Client: The target is an ERCC4 domain-containing protein from Planctomycetota, possibly just one domain of it: MKLSPTLIIDTREQAPFVFANLPSEPGTLDTGDYSVRGLEHLVAVERKSLDDLLACVGRERDRFKRELQRLRAYRFRLLIVEATAADLEQGAYPGGGEGARPLWRSKLTPAHVLGSLAAWTAQYTLPVWLGGTHDEAGRFAERFLYQAARTVAGEAEAVFG

The starting design is a 92-residue minibinder: ESEEERARKDPHGFFLYVASRLLKMMKELERIEAIRDNSNVEELKEQLRDVYRALVDVFDDDDSDDDDDLNEYIERELRDIKRKVQDEIERA

Structure prediction before any mutation:
């Protein structure tokens, strides 16, 4: 069986990924920014830019923890962060990432940010991917969403085939 | 617009929608079966398999003229089996 699932982009997503291989359409999602048509109750991908992540570690922490709790209900879940490990450890985007705010301008330190990611991964059983640039993160998100769909299809074939 | 209607507009979405529901119901039936043997559970499992075979036929079919009837059959059977599975859960 050859799947080409349609990806769902939440209507509130302000910086949507451009998916190279699979079709996508807007939709309303209860949780997360991306899902798969037909599997919206099983699949959720949450996108965070570095600035968004910093807000979630700081002033938006309680709100974000409620989102993390909702993500626990999804069999296939992923937090994808638009930064590298080096970005987080150094506290800045290299060489002048226009539109990006260096960590050192906030009261948050790399230790606080990395510690929060580790805590959320452990406490909410949440896979986290440090996806680099927006485009790199988008390619991984597409792969993850496809694999979730392929997993469901493969299980159905194994059980009922 | 229901999830079933959205899934029908996309054959891959419809396949995934139905397949995920069949898997959930099979898991529920297997849980009931672990408690007691029951010919009703085996009959329901066979009905799930029948729906899956129809789903594969719709997904693989190049002739769209027949799809509406088969899609309606799949949707009716899914609802009927869901009701019967719920009845078995309540009896367990």
């Amino acid at each position: 069986m050859k799947l080409s699932p349609t990806l769902i982009i939440d209507t509130r997503e302000q910086a949507p990924f451009v998916f190279a291989n699979l079709p996508s359409e807007p939709g309303t999602l209860d949780t997360g920014d991306y899902s798969v048509r037909g599997l919206e109750h099983l699949v959720a991908v949450e996108r965070k830019s570095l600035d968004d992540l910093l807000a979630c570690v700081g002033r938006e922490r309680d709100r974000f923890k409620r989102e993390l709790q909702r993500l626990r209900a999804y069999r296939f879940r992923l937090l994808i962060v638009e930064a590298t490990a080096a970005d987080l450890e150094q506290g800045a985007y290299p060489g002048g990432g226009e539109g990006a705010r260096p960590l050192w301008r906030s009261k948050l330190t790399p230790a606080h940010v990395l510690g929060s990611l580790a805590a959320w991964t452990a406490q909410y059983t949440l896979p986290v991917w440090l996806g680099g640039t927006h485009d790199e993160a988008g390619r991984f998100a597409e792969r993850f969403l496809y694999q979730a769909a392929r997993t469901v299809a493969g299980e159905a074939e194994a059980v009922f085939g | 617009e229901s999830e079933e209607e959205r899934a029908r507009k996309d054959p891959h979405g419809f396949f995934l929608y139905v397949a995920s529901r069949l898997l959930k119901m099979m898991k529920e039936l297997e849980r009931i079966e672990a408690i007691r043997d029951n010919s009703n559970v085996e009959e329901l499992k066979e009905q799930l398999r029948d729906v899956y075979r129809a789903l594969v036929d719709v997904f693989d079919d190049d002739d769209s003229d027949d799809d509406d009837d088969l899609n309606e059959y799949i949707e009716r059977e899914l609802r009927d089996i869901k009701r019967k599975v719920q009845d078995e859960i309540e009896r367990a």

Where do they meet?

Consultant: The binder's second and third helices cover a largely nonpolar target surface, formed by Met1, Leu3, Leu39 and the helix running from Ala149 to Phe160. Beside it lies a more polar target loop, Arg37 to His41. Every structure and binding effect here is computed, and none is measured.

Client: The first variant is E3V/F15N/L48I. Binder Glu3 has no steady contact, Phe15 rests on target Met1 and Ala153, and Leu48 on target Phe160. Does the hold change?

Consultant: Yes, it is predicted to loosen. Ile48 still reaches target Phe160, but neither Val3 nor Asn15 settles against the target. Losing the aromatic ring is the likeliest cause, though the swaps come together.

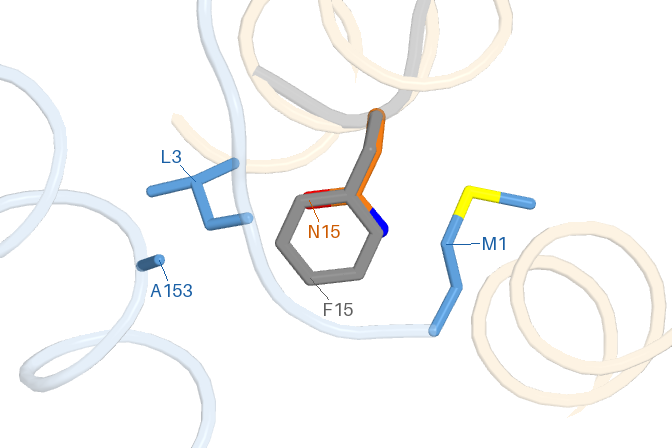
F15N near target Met1, Leu3 and Ala153, with the old side chain gray, the new one orange and target residues blue. In every panel, a dashed line is a polar contact in that particular model; only those that persist from model to model count as bonds in the text.

Client: In H12D/A19E, binder His12 touches target Leu3 and Ser4, hydrogen bonding to the Ser4 backbone, while Ala19 grazes target Ala156. How does binding change?

Consultant: Predicted binding stays about level. Asp12 keeps the backbone bond but leaves target Leu3, and Glu19 reaches target Ala153 and Ala156. Gains and losses may cancel.

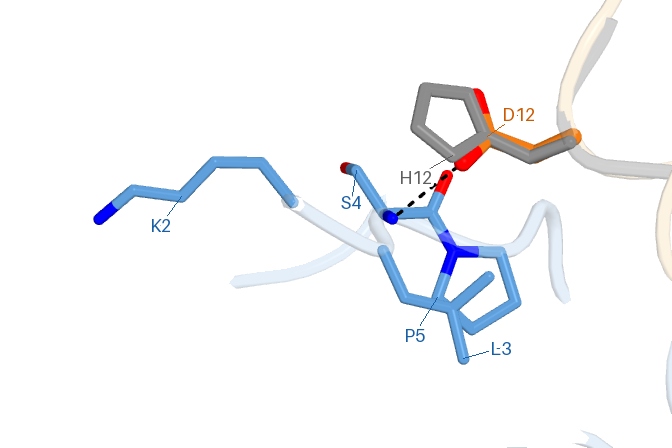
H12D beside target Lys2, Leu3, Ser4 and Pro5.

Client: Binder Leu16 nestles among target Leu3, Leu39 and Ala149. Tyr52 lies against target Ala156, Glu157 and Phe160, hydrogen bonding to Glu157. Might L16P/Y52Q bind more poorly?

Consultant: Yes, far poorer binding is expected, and no reliable binding arrangement emerges. Proline probably disrupts the second helix, while glutamine gives up a broad aromatic face.

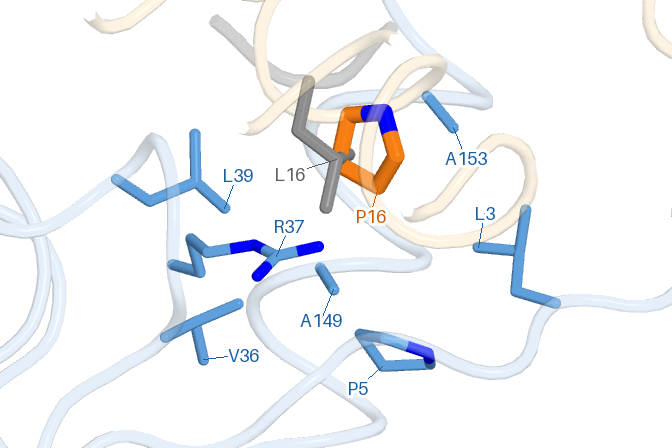
L16P with target Leu3, Leu39, Ala149 and their neighbors.

Client: F15W/L22F/Y52K changes binder Phe15 and Tyr52 again, plus Leu22, which touches target Phe160. Does it hold differently?

Consultant: Yes, the modelled hold is much weaker. Trp15 spreads to target Ala156, Glu157 and Phe160, Phe22 adds target Val159, and Lys52 bonds to the Phe160 backbone. But binder Leu23 and Met26 both lose Phe160, so the larger rings may displace useful packing.

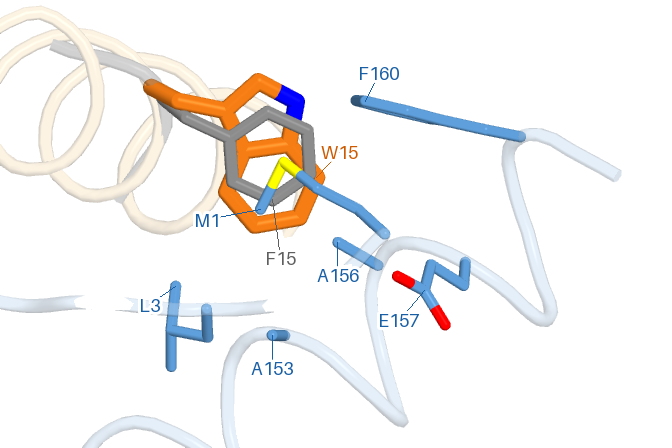
F15W with target Met1, Leu3, Ala153, Ala156, Glu157 and Phe160.

Client: What does L16Y/L48K do? Binder Leu16 fills the hollow by target Leu3 and Leu39, and Leu48 touches target Phe160.

Consultant: It sharply erodes predicted binding, leaving no trustworthy placement. Tyrosine may be too large for the hollow, and lysine brings charge to a nonpolar contact. Either could be responsible.

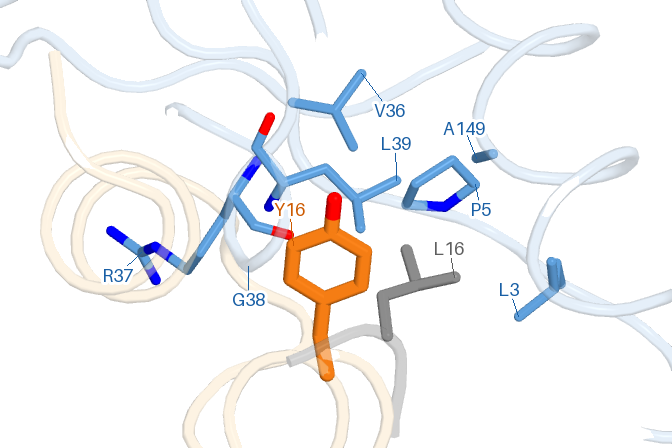
L16Y, laid onto the earlier design's pose, near target Leu3, Leu39 and Ala149.

Client: L16Q/L23A/M26L also swaps binder Leu16. Leu23 covers target Glu155, Ala156, Val159 and Phe160, and Met26 shares the last two. Should binding be poorer?

Consultant: Yes, poorer binding is expected. Gln16 bonds to the target's Ala149 backbone but loses Leu3, and Ala23 only brushes target Phe160. Leu26 keeps methionine's partners, so reduced nonpolar packing at the other two positions seems the likelier cause.

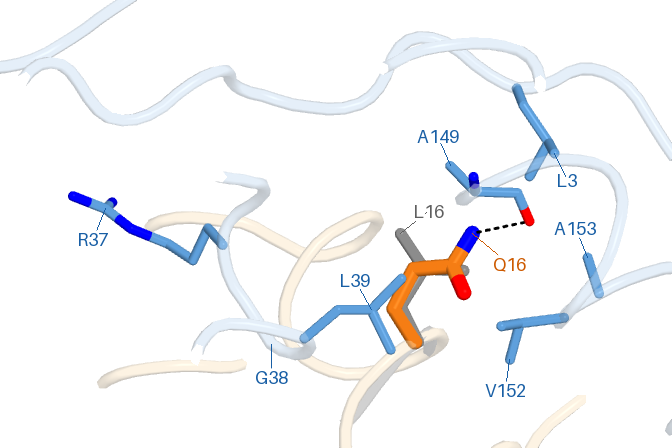
L16Q among target Leu3, Leu39, Ala149 and Ala153.

Client: E3R/R6A/K9R swaps Glu3, Arg6 and Lys9 in the binder's first helix, none with a steady target contact. Is the hold any different?

Consultant: Yes, it is predicted to hold better, and this becomes the working design. Arg3 forms a salt bridge with target Asp30, bonds to the Thr28 backbone and lies against Glu40. Ala6 meets target Arg37, while Arg9 finds no steady partner. Placing positive charge near target acids and removing it near Arg37 may both help.

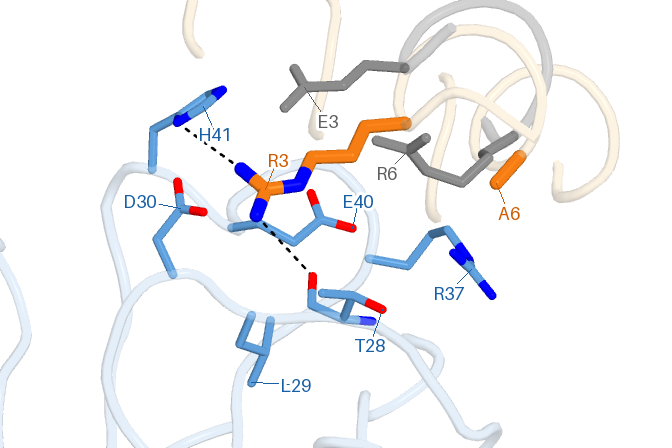
E3R and R6A near target Thr28, Asp30, Arg37 and Glu40.

Client: On that design, what does L16I/F59H do? Binder Leu16 touches target Leu3, Leu39 and Ala149, and Phe59 touches target Met1.

Consultant: It erodes predicted binding. Ile16 misses target Ala149, His59 keeps Met1, and binder Arg3 loses its contacts. Isoleucine branches closer to the backbone and may fit the hollow less well, though histidine could contribute.

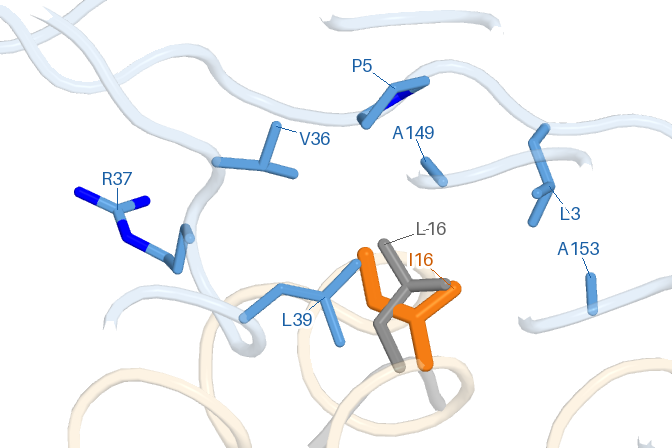
L16I with target Leu3, Leu39, Ala149 and nearby residues.

Client: H12N/A19L replaces binder His12, on target Leu3 and Ser4, and Ala19, just short of packing against target Ala156. Might it bind more poorly?

Consultant: No, similar binding is expected. Asn12 keeps the bond to the target's Ser4 backbone but loses Leu3, while Leu19 meets target Ala153 and Ala156. Histidine, aspartate and asparagine all make that bond, suggesting some freedom among polar residues.

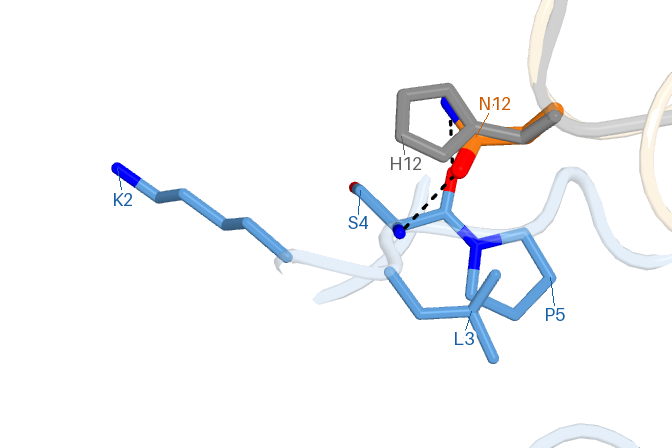
H12N beside target Lys2, Leu3, Ser4 and Pro5.

Client: A19R/F59L changes the same lightly engaged Ala19, and the binder's Phe59 on target Met1. Does the hold change?

Consultant: Yes, the computed hold drops steeply. Arg19 reaches target Ala153 and Ala156, but Leu59 has no steady contact, and the first helix loses some of its own. The missing ring or a bulky positive side chain against the alanines could be to blame.

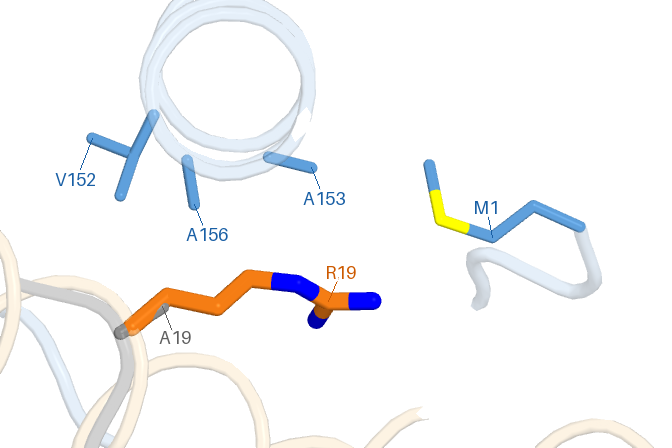
A19R near target Met1, Val152, Ala153 and Ala156.

Client: In G13A/A19L/R21Q, the old binder residues are all marginal in the working design: Gly13 by target Arg37 and Gly38, Ala19 by Ala156, and Arg21 by Gly38 and His41. What happens to binding?

Consultant: It is predicted to stay much as it is. Ala13 meets target Arg37, Leu19 covers Ala153 and Ala156, and Gln21 skims His41. Binder Arg3 and Ala6 lose contacts, perhaps offsetting the gains.

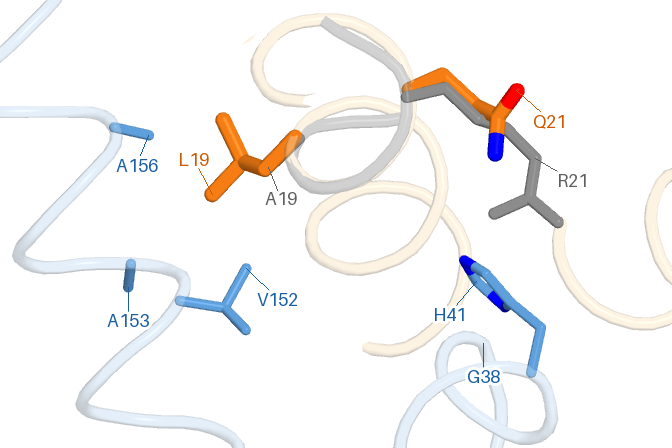
A19L and R21Q with target Gly38, His41, Val152, Ala153 and Ala156.

Client: G13A/D37P/N40E repeats the Gly13 swap and changes binder Asp37 and Asn40, which have no steady target contact. Might binding suffer?

Consultant: No, it is expected to be similar. Ala13 again touches target Arg37, binder Arg3 loses its backbone bond, and Pro37 and Glu40 stay unengaged. So little changes at the interface that a level result seems reasonable.

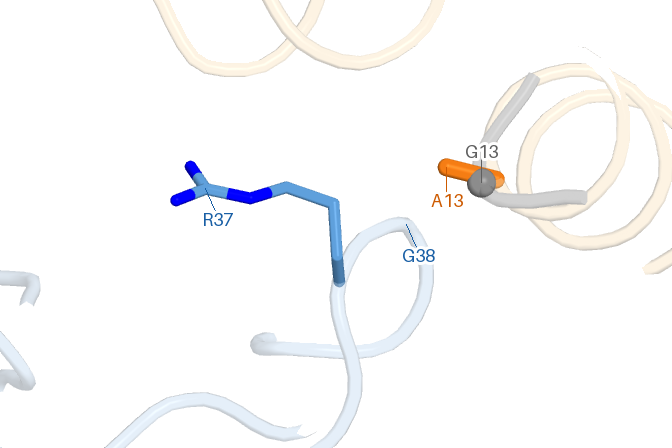
G13A beside target Arg37 and Gly38.

Client: A6S/L16P/L22K replaces binder Ala6 on target Arg37, Leu16 in its hollow, and Leu22 on target Phe160. Does it hold differently?

Consultant: Yes, the predicted hold is far weaker, with no dependable docked structure. A mid-helix proline is again a suspect, as is lysine beside the target's Phe160 ring.

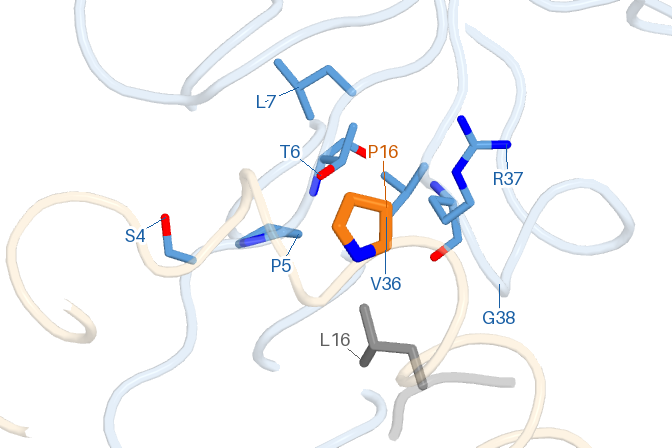
L16P, laid onto the earlier design's pose, near target Pro5, Val36, Arg37 and Gly38.

Client: How does H12D/L22A/F59Y affect binding? Binder His12 touches target Leu3 and Ser4, Leu22 touches Phe160, and Phe59 touches Met1.

Consultant: It lowers predicted binding. Asp12 keeps Ser4, Ala22 still touches Phe160, and Tyr59 keeps Met1 while bonding to the target's Lys2 backbone. H12D appeared earlier in a level variant, so suspicion falls more on the smaller Ala22 or the added hydroxyl.

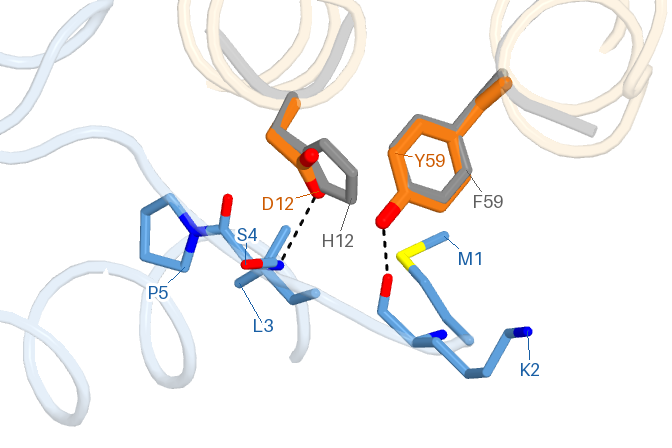
H12D and F59Y along target Met1 to Pro5.

Client: A6V/L23M swaps binder Ala6, on target Arg37, and Leu23, on target Glu155, Ala156, Val159 and Phe160. Should it bind more poorly?

Consultant: Yes, poorer binding is expected. Met23 keeps leucine's partners, but Val6 has no steady contact and binder Arg3 comes away too. Branched valine may shift the first helix, although methionine's flexibility could also cost something.

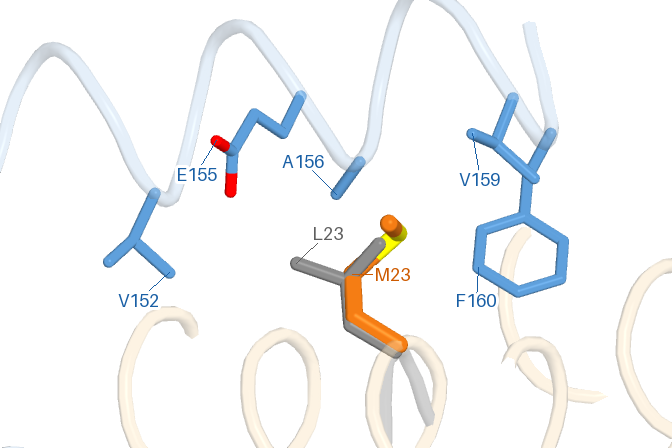
L23M against target Val152, Glu155, Ala156, Val159 and Phe160.

Client: In A7I/A19L, binder Ala7 scarcely reaches target Arg37, and Ala19 scarcely reaches target Ala156. Does the hold change?

Consultant: Yes, it is predicted to hold better, making this the working design. Ile7 settles on target Gly38 and Leu19 on Ala153 and Ala156, though binder Arg3 loses its salt bridge. Both larger side chains probably fill space beside small target residues. Earlier A19L variants were level, which hints at Ile7 without isolating it.

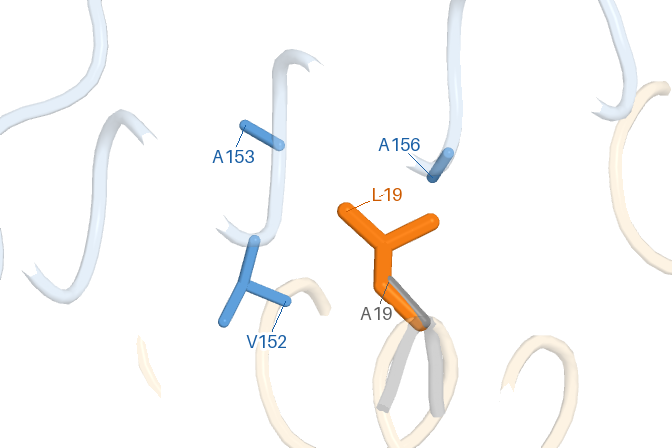
A19L against target Val152, Ala153 and Ala156.

Client: Which design is best overall?

Consultant: That one, which carries E3R/R6A/A7I/K9R/A19L. It is predicted to bind better than the start, with a confidently modelled interface: ESREEAIRRDPHGFFLYVLSRLLKMMKELERIEAIRDNSNVEELKEQLRDVYRALVDVFDDDDSDDDDDLNEYIERELRDIKRKVQDEIERA

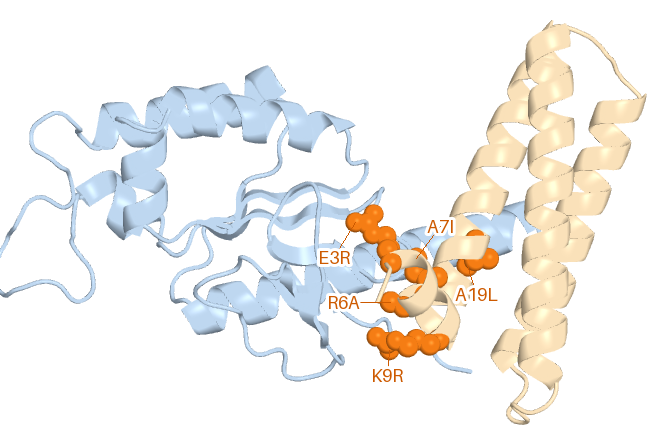
The whole final complex, with the target pale blue, the binder pale orange and side chains that differ from the start as orange spheres.

Client: What does this target want from a binder?

Consultant: The predictions favor a nonpolar core, although grouped swaps leave individual roles uncertain. Keep binder Leu16 among target Leu3, Leu39 and Ala149, since every variant replacing it fared worse. Keep Phe15 and Phe59 by the target's N-terminus, and Leu22, Leu23, Met26, Leu48 and Tyr52 around target Phe160. Leucine suits binder position 19, and a polar residue at 12 can bond to the target's Ser4 backbone.

At the edge, they favor binder Arg3 toward target Thr28 and Glu40, a small Ala6 by target Arg37, and Ile7 over target Gly38. In the final model, binder Arg9 also pairs with target Glu25, and binder Asp10 with target Arg37. Avoid proline in the second helix, lysine or extra bulk around target Phe160, and smaller or more polar replacements for the core leucines and aromatic rings.